Researcher: The target is a DUF7574 domain-containing protein, with this sequence: MNELSELETYNWATNQRLRLPGTEDWIEVAKLGDQGGYEWTDFNAYYSPSARRYFWHGDGGCSCNSWSDGLGSADDLQNGGRADLLRAWEEFAKEHTYSIGVTGYLDGVSTIKKFKEPK

The starting binder is: QNTSINFRNGKEVAKGTFTENSKKRKYIVTIEETYDDDVDIGTTIIPLKDADDDDGYDPIVFNDEKEDGKTFLAFELDDENDDLFLVLIKQ

Predicted complex (target, then binder):
């Protein structure tokens, strides 16, 4: 299982970090946007070799919440093919132009297209 | 000044200038400097897509109102292997 700390939640009852269900085989494709800080805008994308699909989630917020709020399993992320991911990135960048400029958008497109799917 | 920048795989590979023909719905782009063997100096026409013309380009528009209202237009250009973008910076 790849270490993807943003997909883990802390269980106070068991004192353990729990991986988001259904994400155990996910490989990081892209971590885009300003990625953290006091006010954040994050778009994270993954690839599942077993499903042969990309999964992604984009959100924005502040120190009062986190990117993973509301995610209970892999089913809560958007998913599809590489073309669907690229379209989603474009839409996210358009909605967040103050955080994601043209250069950030182009970098994200390049990152997604260059990802090599494992066999 | 109205600047054009070409990107390949996220890296600047050429730059130049452009003019807009709003009446004919096109940009005339002149590449003045190139840093890539596959991008030549010269002039090209970038037509815009509309409801009546399906052959043109539909750019992504980024507005930077903090810097005197600069508008960035990102055009995805076709290439068989690479990400090619043309960015027009309108003053």
């Amino acid at each position: 299982m790849n270490e993807l700390s943003e997909l883990e939640t802390y269980n106070w009852a068991t004192n353990q970090r729990l991986r988001l269900p259904g994400t155990e085989d996910w490989i990081e494709v892209a971590k885009l946007g300003d990625q953290g800080g006091y006010e954040w805008t994050d778009f994270n994308a993954y690839y599942s070799p077993s499903a042969r699909r990309y999964f992604w989630h984009g959100d924005g917020g502040c120190s009062c919440n986190s990117w993973s709020d509301g995610l209970g399993s892999a089913d809560d992320l958007q998913n599809g093919g590489r073309a669907d991911l690229l379209r989603a990135w474009e839409e996210f960048a358009k909605e967040h132009t103050y955080s994601i400029g043209v250069t950030g958008y182009l970098d994200g497109v390049s990152t997604i297209k260059k990802f090599k799917e494992p066999k | 000044q109205n600047t054009s920048i070409n990107f390949r795989n996220g890296k600047e590979v050429a730059k130049g200038t452009f003019t807009e023909n709003s009446k004919k719905r096109k940009y005339i782009v002149t590449i003045e400097e190139t840093y890539d063997d596959d991008v030549d100096i010269g002039t090209t026409i970038i037509p815009l897509k509309d409801a009546d013309d399906d052959d043109g380009y539909d750019p992504i528009v980024f507005n930077d109102e903090k810097e005197d209202g600069k508008t960035f237009l990102a055009f995805e250009l076709d290439d068989e292997n690479d990400d090619l973008f043309l960015v027009l910076i309108k003053q």

Modeller: Every structure and binding effect discussed here is computed, and none is measured.

Researcher: Round one makes binder mutations F62Y and N63H. F62, on strand 5, lies against target T97, G101, V102 and Y105, while loop residue N63 grazes T97. Where does the variant stand in predicted binding?

Modeller: Far behind the starting sequence, which stays the parent. No reliable complex emerges. The added hydroxyl may suit this largely nonpolar patch poorly, but N63H could also be responsible.

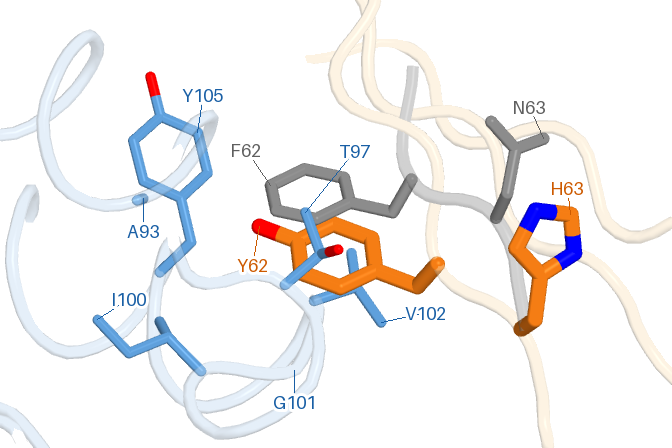
F62Y and N63H near target T97, V102 and Y105, with old side chains gray, new ones orange and target residues blue. Throughout, dashed lines are the polar contacts of just the one model drawn; only those that persist from model to model count as bonds in the text.

Researcher: Evaluate F62Y with E76D, which shortens a strand 6 residue salt-bridged to target K113: better, worse or equivalent?

Modeller: A much worse predicted binder, again without a dependable placement. The shared F62Y is the natural suspect, though aspartate may also struggle to reach the lysine.

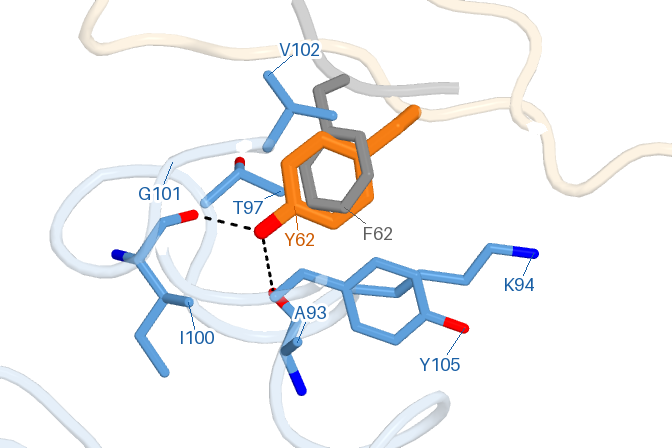
F62Y beside target T97, G101, V102 and Y105.

Researcher: Loop residue K66 rests on target Y98, and D83 on strand 7 forms a salt bridge with target K113. Do K66F and D83H sacrifice binding strength?

Modeller: Yes, predicted strength falls, and the binding mode is uncertain. Losing the acid opposite K113 might contribute.

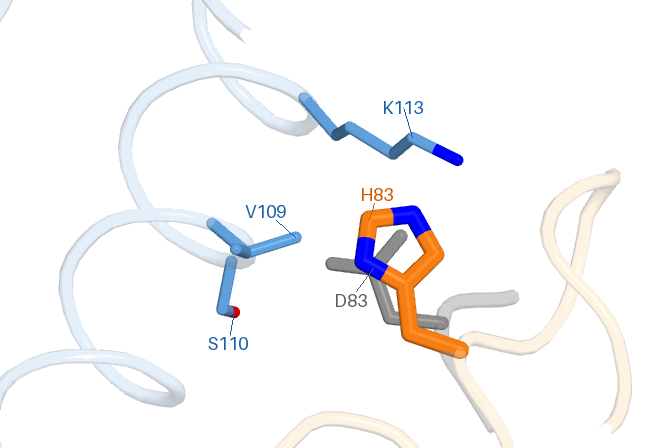
D83H near target V109, S110 and K113.

Researcher: Next come N6H and G10A. N6 on strand 1 has no consistent partner, and loop residue G10 brushes target S110. Where does this variant stand?

Modeller: Ahead in predicted binding, so it becomes the parent sequence. H6 stays off the target, while A10 meets target L106 and D107. The methyl group plausibly fills a small gap against the helix, although its effect cannot be separated from N6H.

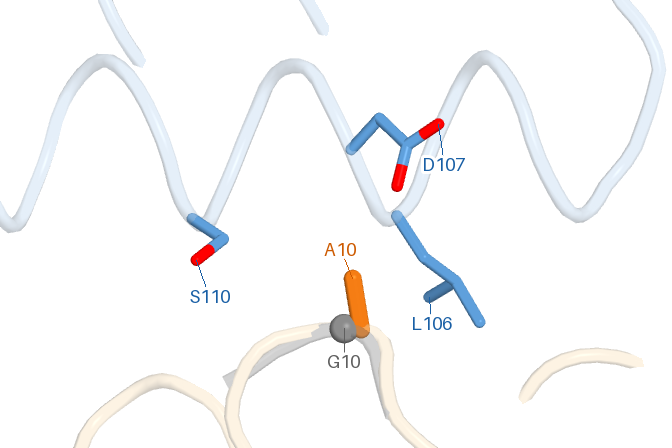
G10A beside target L106, D107 and S110.

Researcher: Evaluate A10Q with F85D. That alanine touches target L106 and D107, and F85 on strand 7 covers target Y105, L106 and V109.

Modeller: A far worse predicted binder, with no credible docked arrangement. Burying a charge against hydrophobic side chains is probably costly, and glutamine may crowd the alanine's space.

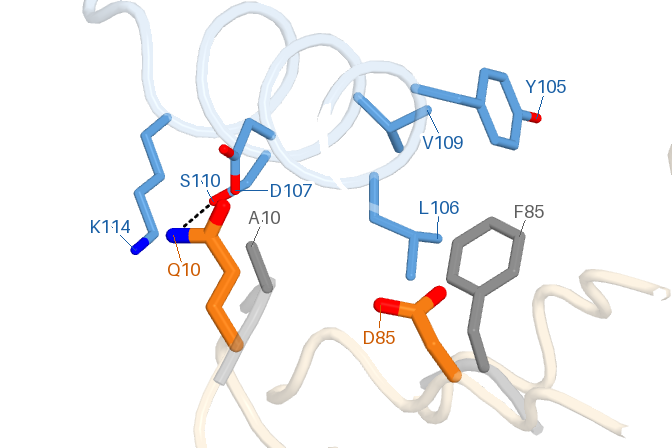
A10Q and F85D near target Y105, L106, D107 and V109.

Researcher: I60 on strand 5 contacts target E90, K94 and Y105, and loop residue D82 has a backbone hydrogen bond to target K113. Do I60E and D82E cost strength?

Modeller: Yes, a great deal in the prediction. E60 forms a salt bridge with target K94, but sits near the like-charged E90 and no longer covers Y105. E82 disengages, and binder F85 also loses Y105. The new ion pair seems poor compensation for repulsion and lost packing.

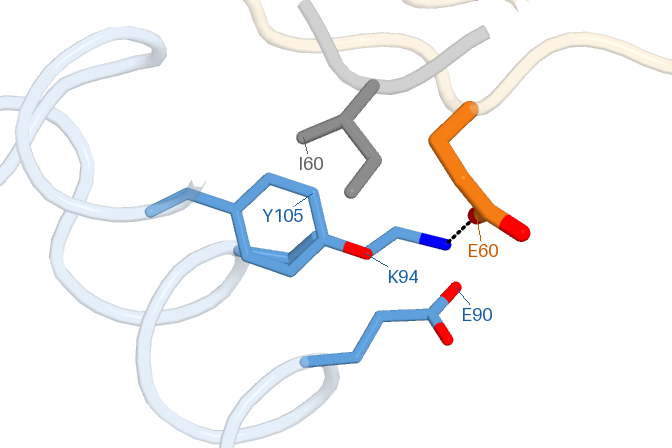
I60E among target E90, K94 and Y105.

Researcher: In the current parent, F62 spans target T97, I100, G101, V102 and Y105, and E76 pairs with target K113. Where do F62H and E76N leave us?

Modeller: Far behind in predicted binding. H62 keeps only target T97, with a backbone hydrogen bond, and N76 hydrogen-bonds to target E90. Polar contacts appear elsewhere too, but apparently cannot replace the hydrophobic cover and the original salt bridge.

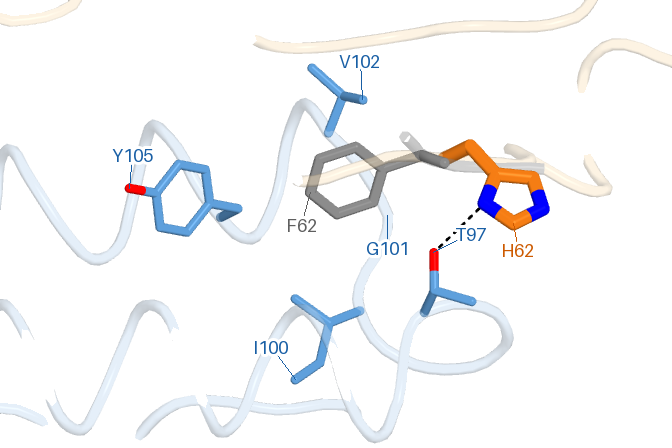
F62H beside target T97, I100, V102 and Y105.

Researcher: Evaluate F7M, F62W and D83E. F7 on strand 1 leans on target L106, F62 occupies the same patch as before, and D83 now only skims target S110 and K113.

Modeller: A much worse predicted binder that finds no convincing position. Tryptophan may be too bulky for that patch, but the three effects are entangled.

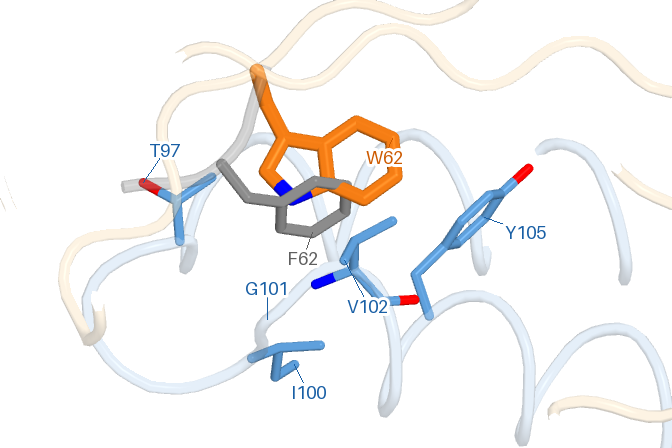
F62W near target T97, G101, V102 and Y105.

Researcher: Do F7L and V61N sacrifice strength? F7 meets target L106, and V61 on strand 5 lightly touches target T97.

Modeller: Yes, predicted strength drops sharply, and the complex is ill defined. Position 7 may need an aromatic ring, or asparagine, a poor strand former, may unsettle the strand carrying I60 and F62.

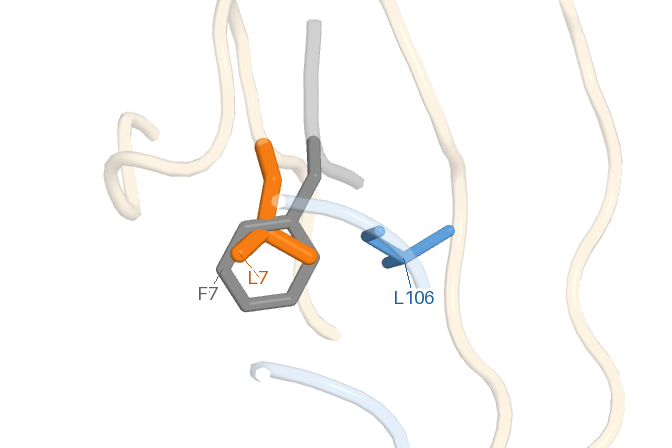
F7L beside target L106.

Researcher: Now take F7Y, E65Q and E67N. F7 contacts target L106, E65 lies on target Y98 from a loop, and E67 has no regular partner. Where does this variant stand?

Modeller: Ahead in predicted binding, and all three mutations enter the parent sequence. Y7 retains the L106 contact, while neither Q65 nor N67 holds onto the target. Removing two negative charges might help against an acidic target, but the contacts do not explain the gain.

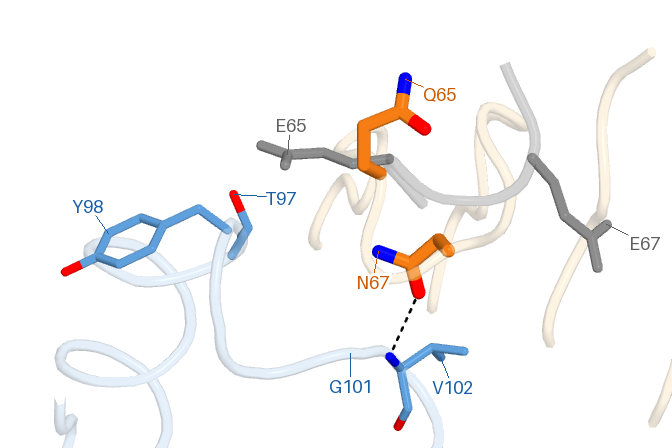
E65Q and E67N near target T97, Y98, G101 and V102.

Researcher: Evaluate N9A with F85V. Loop residue N9 rests against target K114, and F85 against target Y105, L106 and V109.

Modeller: A worse predicted binder. A9 makes a backbone hydrogen bond to target S110, but V85 reaches only L106, and the bridge from binder E76 to target K113 disappears. Valine is probably too small to cover this helix face.

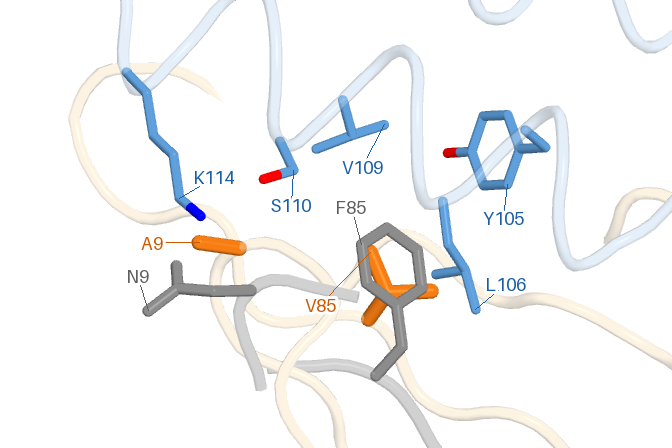
F85V and N9A near target Y105, L106, V109, S110 and K114.

Researcher: D64 touches target Y98 from a loop, K66 is currently free, and A74 on strand 6 just reaches target V102. Do D64K, K66L and A74P sacrifice strength?

Modeller: Yes, heavily, according to the prediction. K64 leaves the target, L66 settles along the target loop from Y98 to G101, and P74 contacts V102. Proline removes a backbone hydrogen-bond donor and may distort the strand, outweighing any added packing.

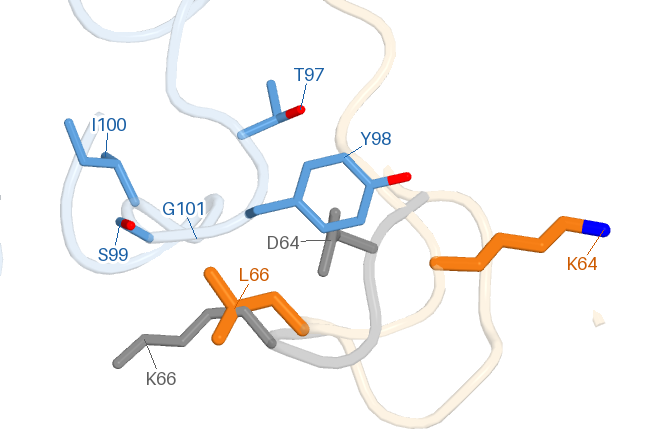
K66L and D64K by the target loop from T97 to G101.

Researcher: Where do A74Y, E76Q and D82L stand? A74 grazes target V102, E76 bridges to target K113 while lying near target E90, and D82 brushes K113.

Modeller: Behind the parent in predicted binding. Y74 reaches target V102, Y105 and L106, Q76 hydrogen-bonds to K113, and L82 lies against it. However, binder I60 loses target K94 and Y105. The tyrosine may displace existing packing, and the salt bridge is gone.

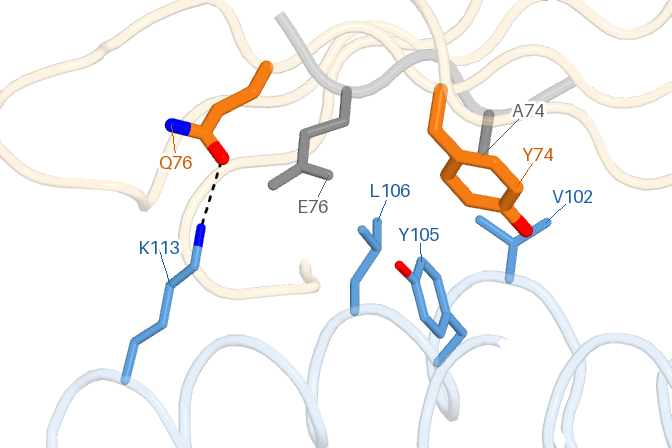
A74Y and E76Q near target V102, Y105, L106 and K113.

Researcher: Evaluate D78G with N81D, both at loop positions without lasting target contacts.

Modeller: A better predicted binder, which becomes the parent sequence. Neither new residue engages the target, but binder D82 gains a backbone hydrogen bond to target K113. Glycine's flexibility may let the loop settle more favorably, though either mutation could be responsible.

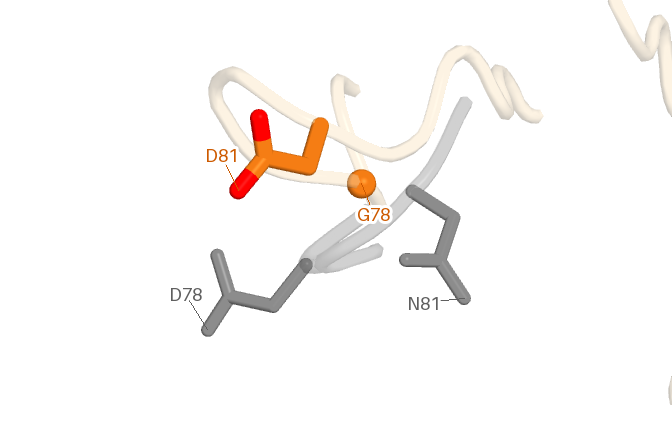
N81D and D78G, with the old binder laid onto the new pose and no target residue close enough to draw.

Researcher: N9 sits against target K114, and A10 against target L106 and D107. Do N9A and A10L cost strength?

Modeller: Yes, the predicted loss is large. A9 lets go of the target, while L10 keeps the alanine's partners and adds target S110. Leucine may be too large for a snug fit, though losing the K114 contact could also matter.

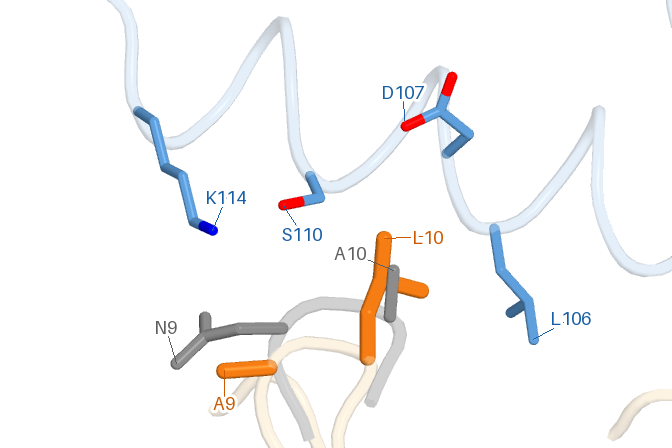
A10L and N9A near target L106, D107, S110 and K114.

Researcher: Where do K49D, K66D and E76H stand? Loop residue K49 is clear of the target, K66 now touches target S99, and E76 still pairs with target K113 near E90.

Modeller: Far behind in predicted binding. Neither aspartate engages the target, H76 hardly reaches K113, and binder E80 replaces D79 in a backbone hydrogen bond to that lysine. The lost salt bridge and extra negative charge are both plausible causes.

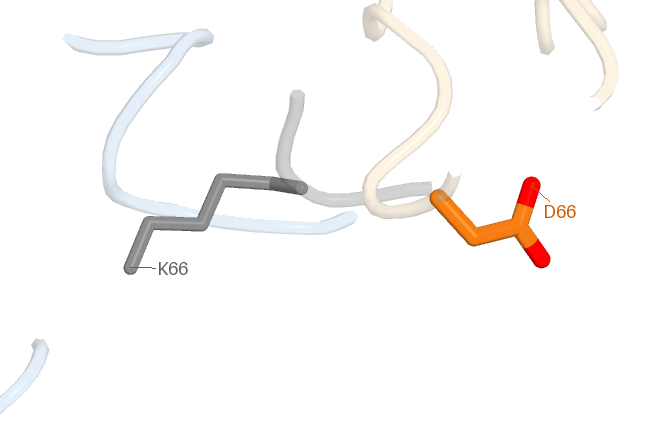
K66D, with the old binder laid onto the new pose and no target residue near enough to show.

Researcher: Evaluate F62M with E80K. F62 covers target T97, I100, G101, V102 and Y105, and loop residue E80 touches target A83.

Modeller: A worse predicted binder. M62 keeps V102 and Y105 and reaches target A93, but leaves the target loop. K80 makes a backbone hydrogen bond to target K113, while binder D79 and D82 lose theirs. Flexible methionine probably replaces the flat ring only in part.

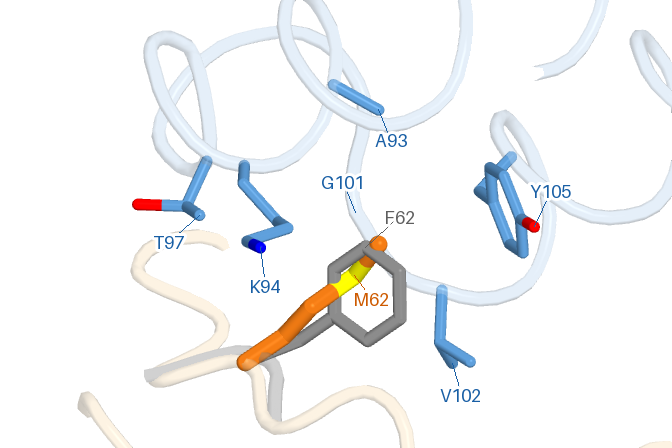
F62M near target A93, V102 and Y105, with the old binder laid onto the new pose.

Researcher: Do E80D and F85L sacrifice strength? E80 contacts target A83, and F85 contacts target Y105, L106 and V109.

Modeller: Yes, predicted strength falls steeply. D80 only skims target A83 and L86, and L85 keeps L106 and V109 but misses Y105. As with valine, hydrophobicity without the ring's reach seems insufficient, although E80D may share the blame.

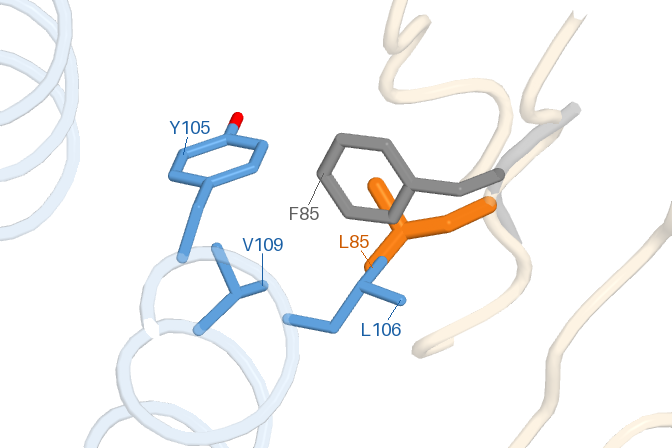
F85L beside target Y105, L106 and V109.

Researcher: Which design comes out best overall?

Modeller: The parent carrying N6H, F7Y, G10A, E65Q, E67N, D78G and N81D. It is predicted to bind far better than the start, with a confidently modelled interface. Its sequence is: QNTSIHYRNAKEVAKGTFTENSKKRKYIVTIEETYDDDVDIGTTIIPLKDADDDDGYDPIVFNDQKNDGKTFLAFELGDEDDDLFLVLIKQ

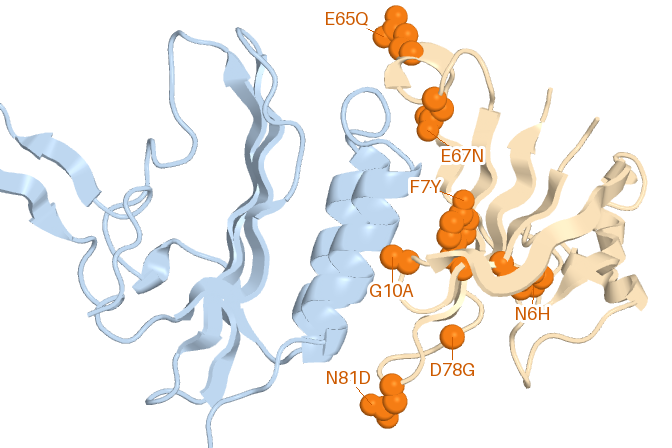
The whole final complex, with the target pale blue, the binder pale orange and side chains that differ from the start as orange spheres.

Researcher: What does this target want from a binder?

Modeller: The predictions favor a hydrophobic sheet face laid across target V102, Y105, L106 and V109. On the binder, that means phenylalanine at 62 and 85, isoleucine at 60, an aromatic ring at 7, and F72 and V87 against target V102. Small alanines suit positions 10 and 74.

Around the rim, they favor E76 paired with target K113, backbone hydrogen bonds from binder D79 and D82 to that lysine, and binder N9 against target K114. Binder N67 also hydrogen-bonds to the backbone of target V102 in the final model.

They disfavor acids at binder positions 60 and 85, replacing either central phenylalanine, bulk at 10, and proline or tyrosine at 74, even when new contacts appear. Since every round combines mutations, these preferences are inferences, best supported at 62, 76 and 85, where every replacement tried belongs to a variant predicted to bind worse.